# A three-helix minibinder against a bacterial DUF2281 protein

The starting design was an 86-residue minibinder that laid three helices against its target, a bacterial DUF2281 domain-containing protein.

Target sequence: MPDTEEVLRKIFHQLPETQQQTLLDYAEFLSQRYATEAVPVAEYPLDISRPQEESVVKAVRRLSKKYPMLDSKKLFEKTSSFMMRNLIHGEESASLIDEMEVFFEEHYQAYRSERSKD

Starting binder: MSKLKEELEKAEEEFEKEKKKVKKESKDEDEDEKDKKIGKLTLKFLDKLIDILKKNKSSGKSAKDKIEDYEEFKDEQGYKFVKENN

A model of the two together, with the target as the first chain:
């Protein structure tokens, strides 16, 4: 039987850069759900650049990965609200993503402030 | 106003009502318990939203892509939320 890791690596290298990132995103998604090892939480935002075009849902996913230290409980309701503004009320994606970036950065600054009080 | 949009707006109104109710009833509760209750409501709302989109079978490529995005979001973020808070 072919080595699953080798097949996956071969497929990854054949993909354009954008699709390589998509595959990586899905692997990280599965890792968060099924991984057997704890992953240390980063203290600073990860270096993940904003693509020129992305959906509101993709932006939520990207920003959640960029700020893994932020509490998922506090983010889930608000990010769902951003998605609803796009889907139901037709607000423009680029503008909503701008607001989401501000929202995540503000929560990160609050996170830093809370930790620095020690 | 389209039938799809009307169903989505009705679902959103119900979600907002339930959210307000939780926020009123939990004024004396700590912030973590309030966040848990609202998160569970949000997950139920996302399930209903996906059902509405699937029921209104749009033949457009954009509608199919949106359903896949919202299902992926629910599976990734919603499942993580439920697992961490159960």

Binder helix 1 met the target's Ile88, His89 and Glu77. Helix 2 lay across the target's Phe76 and Met84, while helix 3 reached its Val57, Arg61, Met83 and Leu87. Every structure and binding outcome described here was computed, and none was measured. Each step made one change to the best design so far, called the parent sequence, and was compared with it.

## The polar rim and helix 1

Step 1 changed glutamate 76 to threonine in binder helix 3, which was predicted to be harmless but no improvement. The glutamate had formed a salt bridge with the target's Arg61. The short, neutral threonine touched the target's Val60 instead, and the pose shifted, with a new salt bridge between binder Asp32 and target Lys74. Gains and losses may have cancelled, and the parent sequence stayed as it was.

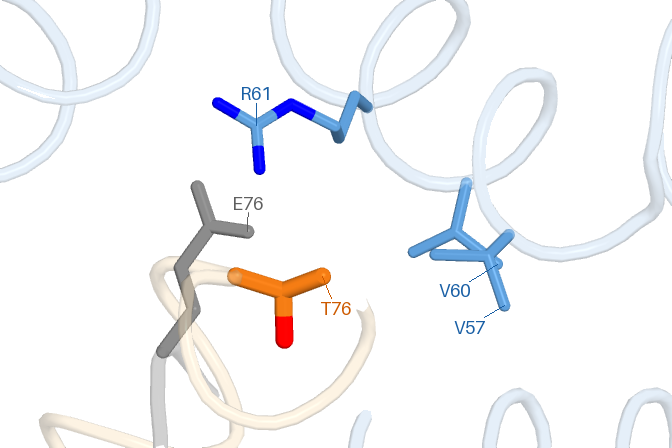
Glutamate 76 to threonine near target Val57, Val60 and Arg61, with the old binder laid onto the new pose, the old side chain gray, the new one orange and target residues blue. The close-ups each come from a single predicted structure, whose polar contacts are dashed; the description keeps to bonds found in a majority of the models.

In step 2, glutamate 9 to leucine in helix 1 made predicted binding stronger. The glutamate had only grazed the target's Ile88, whereas leucine rested against it. A nonpolar side chain is a natural partner for isoleucine and probably helped shield it from water. Leu9 was carried forward.

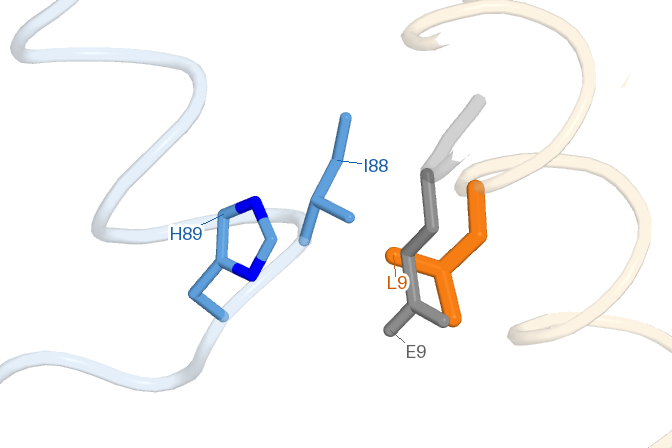
Glutamate 9 to leucine, beside target Ile88 and His89.

Step 3, glutamate 12 to histidine one turn along the same helix, ranked worse. Glu12 had lain against the target's Ile88 and His89 and hydrogen bonded to the latter. Histidine kept only the Ile88 contact, which suggested that the flexible acid was better placed to engage the target's histidine.

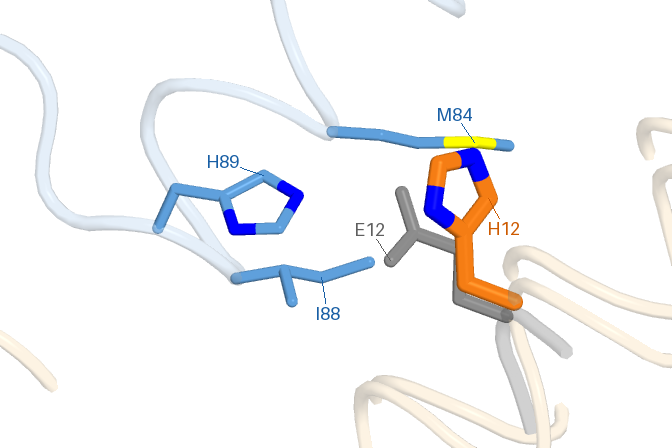
Glutamate 12 to histidine, with target Met84, Ile88 and His89.

## Around the target's Ile88 and Phe76

Changing leucine 43 to asparagine in helix 2, in step 4, left the design less likely to bind, by the model. Both side chains touched the target's Phe76, so the difference probably lay in the kind of contact. Asparagine's amide gives up favorable interactions with water when pressed against an aromatic ring, a cost that leucine avoids.

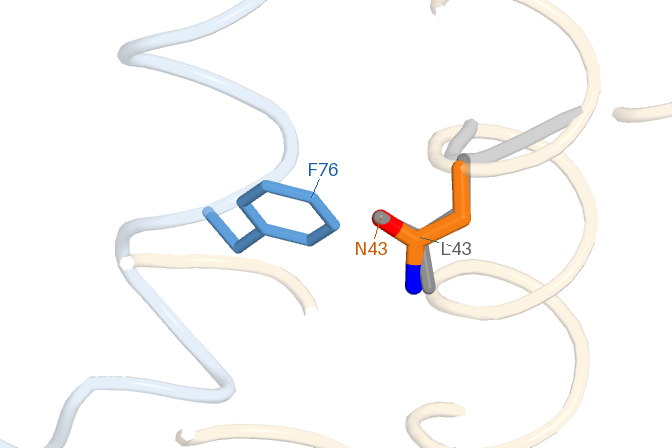
Leucine 43 to asparagine at target Phe76, with the old binder laid onto the new pose.

Step 5 changed leucine 8 to asparagine in helix 1 and was predicted to be harmful. The contact with the target's Ile88 survived, but a polar group now covered a nonpolar one. Asparagine is also a poorer helix former than leucine, which may have added to the penalty.

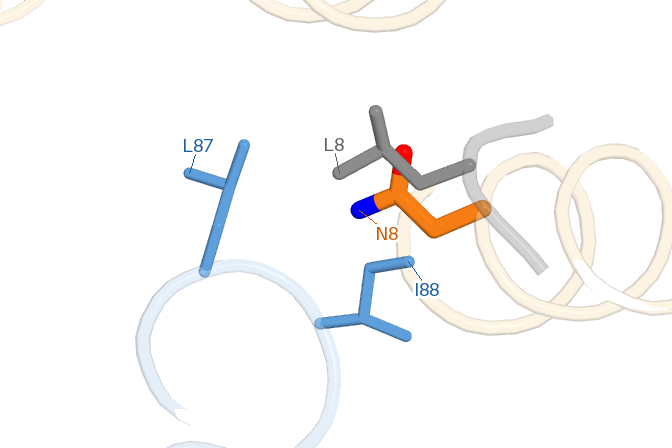
Leucine 8 to asparagine, next to target Leu87 and Ile88.

For step 6, phenylalanine 73 to leucine in helix 3 left the ranking about level. The ring had spanned the target's Val57, Val60, Phe76 and Met83, while the smaller leucine reached only Val57 and Met83. That nonpolar contact was apparently enough here, but it offered no advantage and Phe73 stayed.

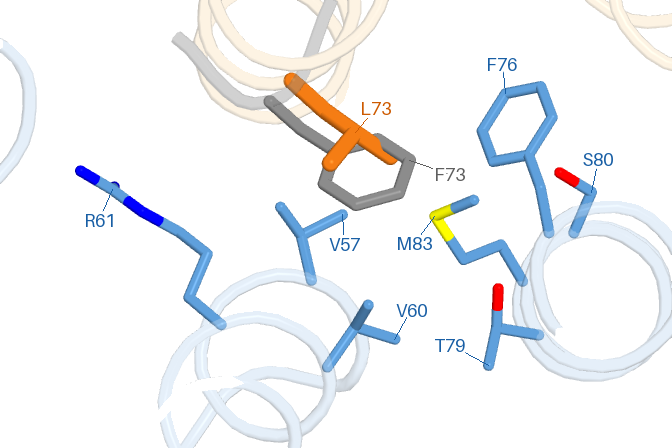
Phenylalanine 73 to leucine, among target residues including Val57, Val60, Phe76 and Met83.

With glutamate 12 to alanine in step 7, the binder was predicted to bind worse. Alanine could scarcely reach the target's Ile88 and lost His89 altogether. A bulky replacement and a tiny one had now both dropped the His89 hydrogen bond and both fallen behind, pointing to that interaction as the likely value of Glu12.

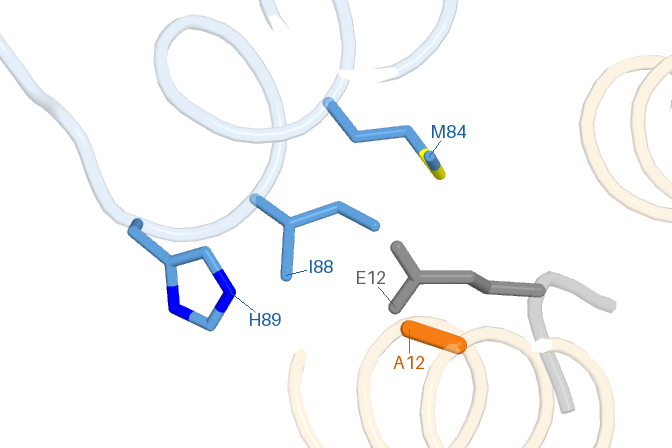
Glutamate 12 to alanine, with target Met84, Ile88 and His89.

Step 8 changed phenylalanine 73 to isoleucine, and predicted binding was weaker. Like leucine, isoleucine kept the target's Val57 and Met83 and lost Val60 and Phe76, though it also touched Arg61. Farther off, the salt bridge from binder Lys23 to target Glu77 disappeared. The local contacts did not clearly explain why isoleucine and leucine fared differently.

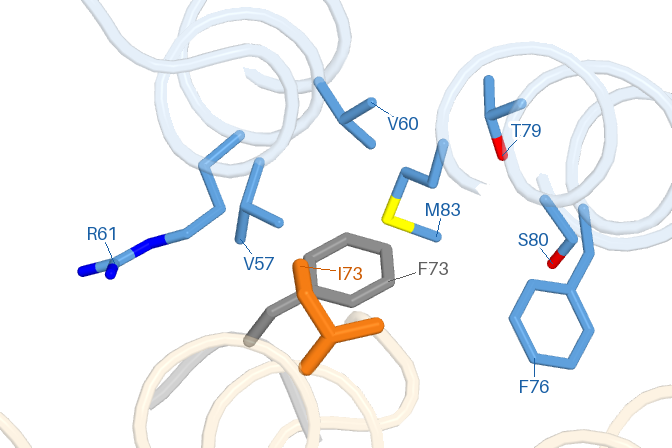
Phenylalanine 73 to isoleucine, among target residues including Val57, Val60, Arg61, Phe76 and Met83.

Glutamine 77 to arginine, also in helix 3, ranked worse in step 9. Either residue lay against the target's Phe76, but the arginine design lost other contacts, including a hydrogen bond from binder Lys80 to target Ser72. A longer, positively charged side chain may have been awkward near a surface that already carried arginine and lysines.

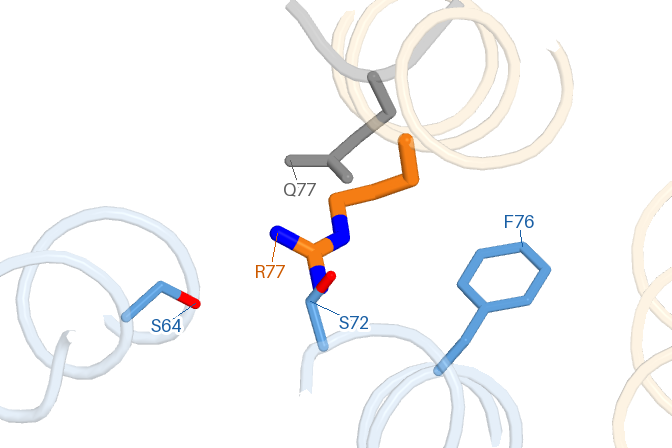
Glutamine 77 to arginine, near target Ser64, Ser72 and Phe76.

## The target's Glu77 and its flanks

In step 10, threonine 42 to isoleucine in helix 2 was predicted to bind far better. Threonine had touched only the target's Phe76, while isoleucine extended to Glu77 and Ser80 as well. Both residues branch at the beta carbon, but isoleucine replaces the hydroxyl with a larger hydrocarbon group. It probably filled the space more completely while removing a polar group from the middle of the interface. Ile42 joined Leu9 in the parent sequence.

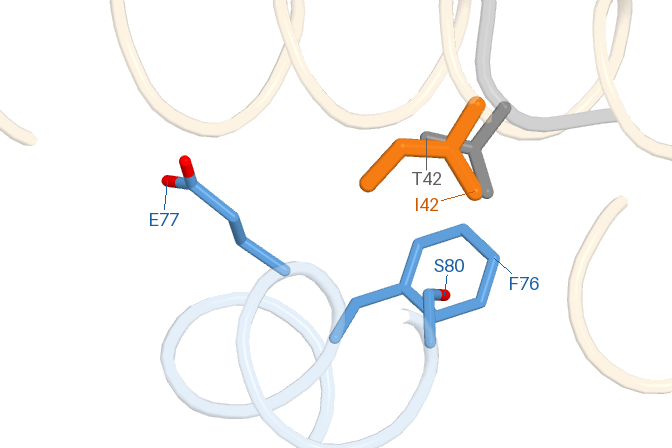
Threonine 42 to isoleucine, against target Phe76, Glu77 and Ser80.

Step 11, lysine 19 to aspartate in helix 1, was predicted to be harmful. Lysine had leaned on the target's Glu77 and formed a salt bridge with it. Aspartate put a negative charge beside that same acid, so an attraction was most likely replaced by a repulsion.

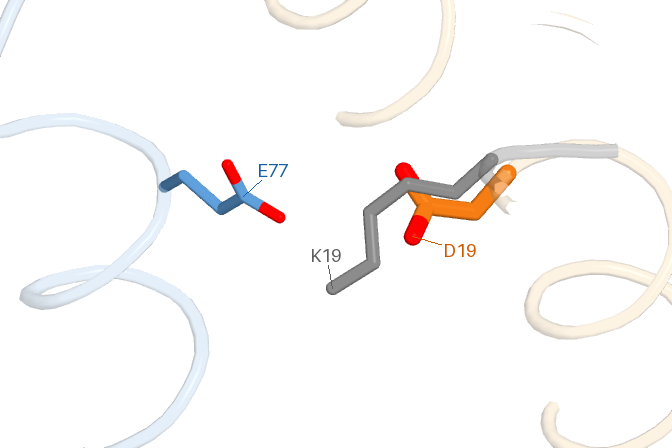
Lysine 19 to aspartate, facing target Glu77.

Lysine 83 to arginine, in the binder's C-terminal tail, made little difference to predicted binding in step 12. The lysine had no lasting partner, whereas arginine settled against the target's Tyr26 and Phe29. Its flat, charged group suits aromatic rings, but the design also lost the contact between binder Leu9 and target Ile88. With no net benefit, the change was not kept.

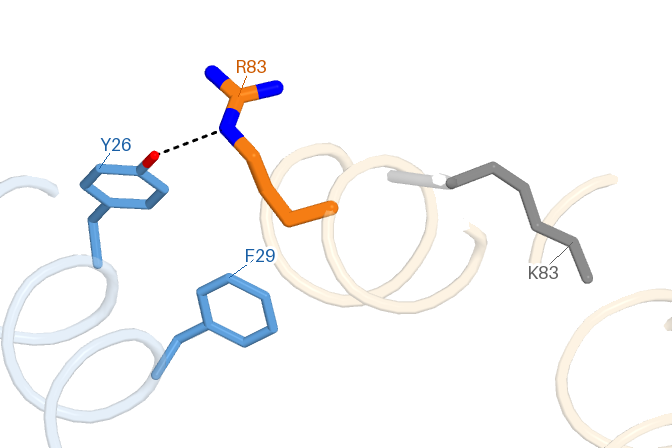
Lysine 83 to arginine at target Tyr26 and Phe29, with the old binder laid onto the new pose.

## Near the target's Val57 and Leu87

Step 13 changed aspartate 69 to tyrosine in helix 3, making the design less likely to bind, by the model. Aspartate had touched the target's Val57 and formed a salt bridge with Lys58. Tyrosine kept the Val57 contact but made no polar interaction in exchange, suggesting that a bulky, neutral ring was a poor match for this polar edge.

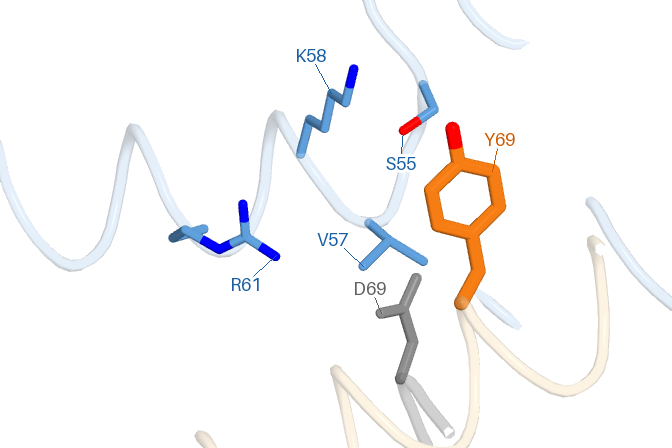
Aspartate 69 to tyrosine, with target Ser55, Val57, Lys58 and Arg61.

Predicted binding weakened in step 14, leucine 53 to glutamine in helix 2. Leucine had sat against the target's Leu87, which glutamine only brushed. Binder Leu8 and Leu9 also lost contact with the target's Ile88, so the polar replacement may have unsettled this whole nonpolar corner.

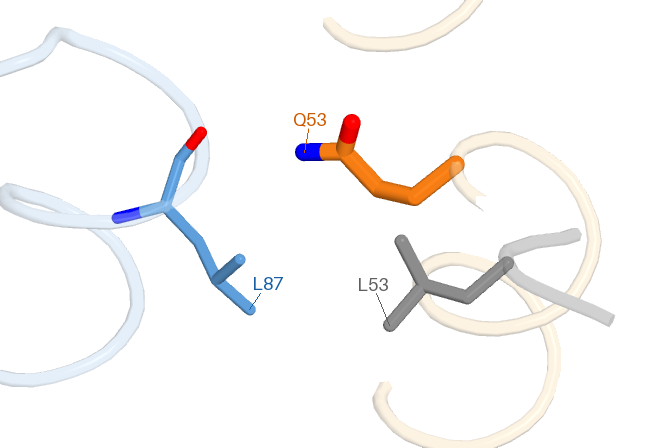
Leucine 53 to glutamine, beside target Leu87.

Aspartate 69 to glutamate, in step 15, was predicted to be helpful. Glutamate stayed against the target's Val57 and traded the Lys58 salt bridge for a hydrogen bond to Ser55. Nearby, binder Lys66 gained a hydrogen bond to target Asn86 and a contact with Leu87. Since tyrosine had also lost the bridge and ranked worse, the position seemed to favor an acid with a polar partner, and the longer acid may have let the helix sit better. Glu69 was carried forward.

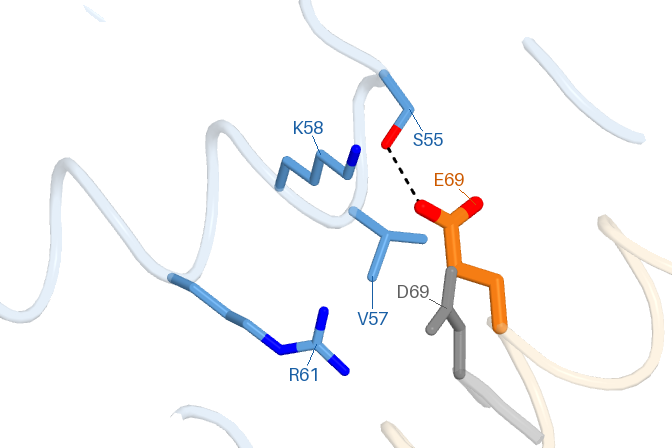
Aspartate 69 to glutamate, with target Ser55, Val57, Lys58 and Arg61.

## Along binder helices 2 and 3

Step 16 changed glutamate 76 to aspartate and ranked worse. Glutamate had lain against the target's Gln21 and Arg61, bridging to the arginine despite the like-charged Asp25 nearby. Aspartate kept the salt bridge but lost the close packing. Threonine had been tolerated without the bridge, in an earlier parent sequence and a shifted pose, so side-chain fit may have mattered more than charge.

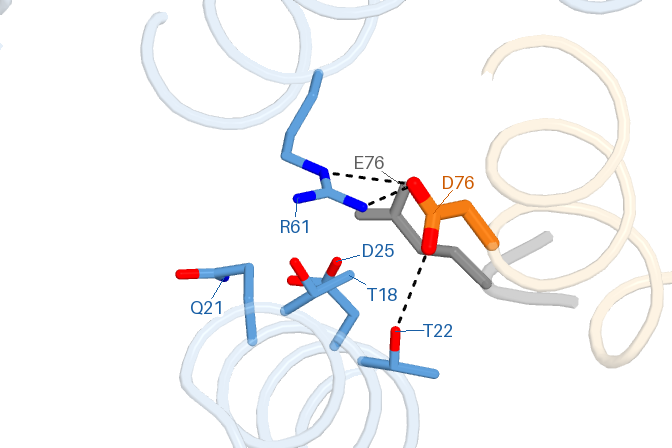
Glutamate 76 to aspartate, near target Thr18, Gln21, Thr22, Asp25 and Arg61.

In step 17, lysine 36 to asparagine in helix 2 was predicted to be harmless, though no better. Lysine had made no consistent target contact, and asparagine hydrogen bonded to the target's Lys73. Such a bond at the rim competes with water and may be worth little. The parent sequence was retained.

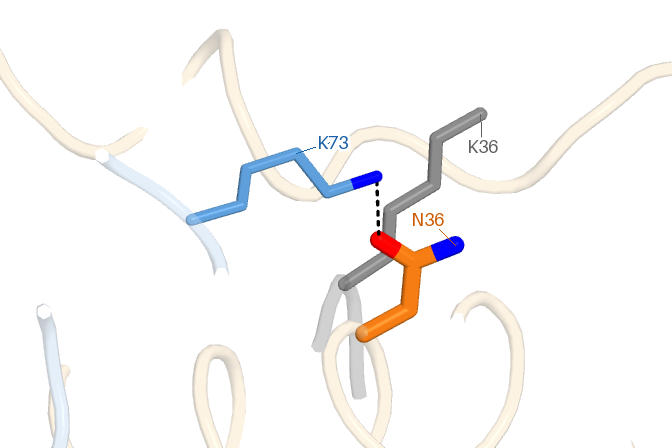
Lysine 36 to asparagine, next to target Lys73.

Step 18 repeated phenylalanine 73 to isoleucine, now with Ile42 and Glu69 present, and the design ranked about the same. Isoleucine again held the target's Val57 and Met83 while losing Val60 and Phe76. The improved interface may have absorbed a change that had been costly before, although the contacts did not establish this. Phe73 stayed.

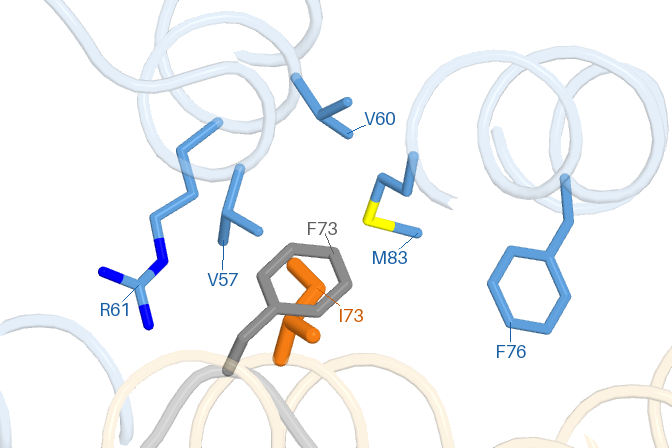
Phenylalanine 73 to isoleucine, with target Val57, Val60, Arg61, Phe76 and Met83.

Aspartate 65 to glutamate in helix 3 left predicted binding essentially unchanged in step 19. Neither acid had a steady partner on the target, so the extra length presumably had nothing to reach. This change was not kept.

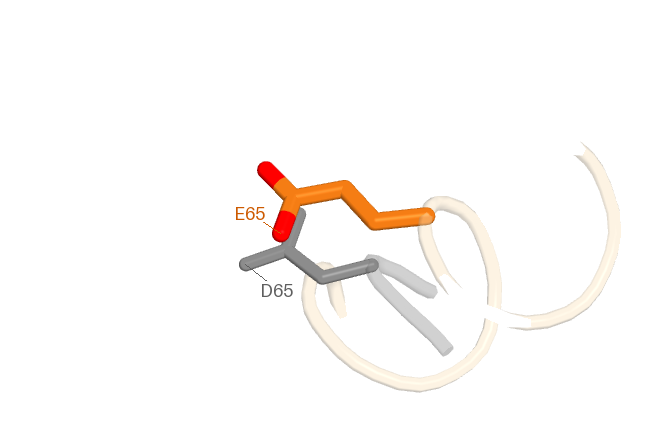
Aspartate 65 to glutamate, with no target residue close enough to draw.

## What this target wants from a binder

The best design came from step 15 and combined glutamate 9 to leucine, threonine 42 to isoleucine and aspartate 69 to glutamate. It ranked far better than the start, and its interface was predicted with confidence.

Final binder: MSKLKEELLKAEEEFEKEKKKVKKESKDEDEDEKDKKIGKLILKFLDKLIDILKKNKSSGKSAKDKIEEYEEFKDEQGYKFVKENN

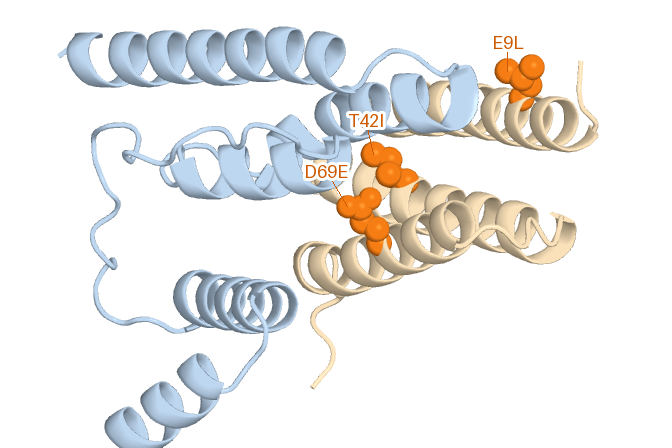
The whole final complex, with the target pale blue, the binder pale orange and the side chains that differ from the start as orange spheres.

The predictions favor nonpolar side chains over the target's exposed hydrophobic residues: binder Ile42 and Leu43 at target Phe76, Leu8 and Leu9 at target Ile88, and Leu53 at target Leu87. Isoleucine at position 42 gave the largest predicted gain. Binder Phe73 spans the target's Val57, Val60, Phe76 and Met83, and the smaller nonpolar residues tried there at best matched it.

Around that core, the predictions favor long polar side chains with specific partners: binder Glu12 for target His89, Lys19 for target Glu77, and Glu69 for target Ser55. At binder position 76, facing the target's Arg61, they prefer glutamate to aspartate.

The predictions argue against polar amides in place of the interface leucines, an acid facing the target's Glu77, tyrosine at binder position 69 and arginine at binder position 77. New contacts at the fringe, such as those from binder positions 36 and 83, brought no predicted benefit on their own.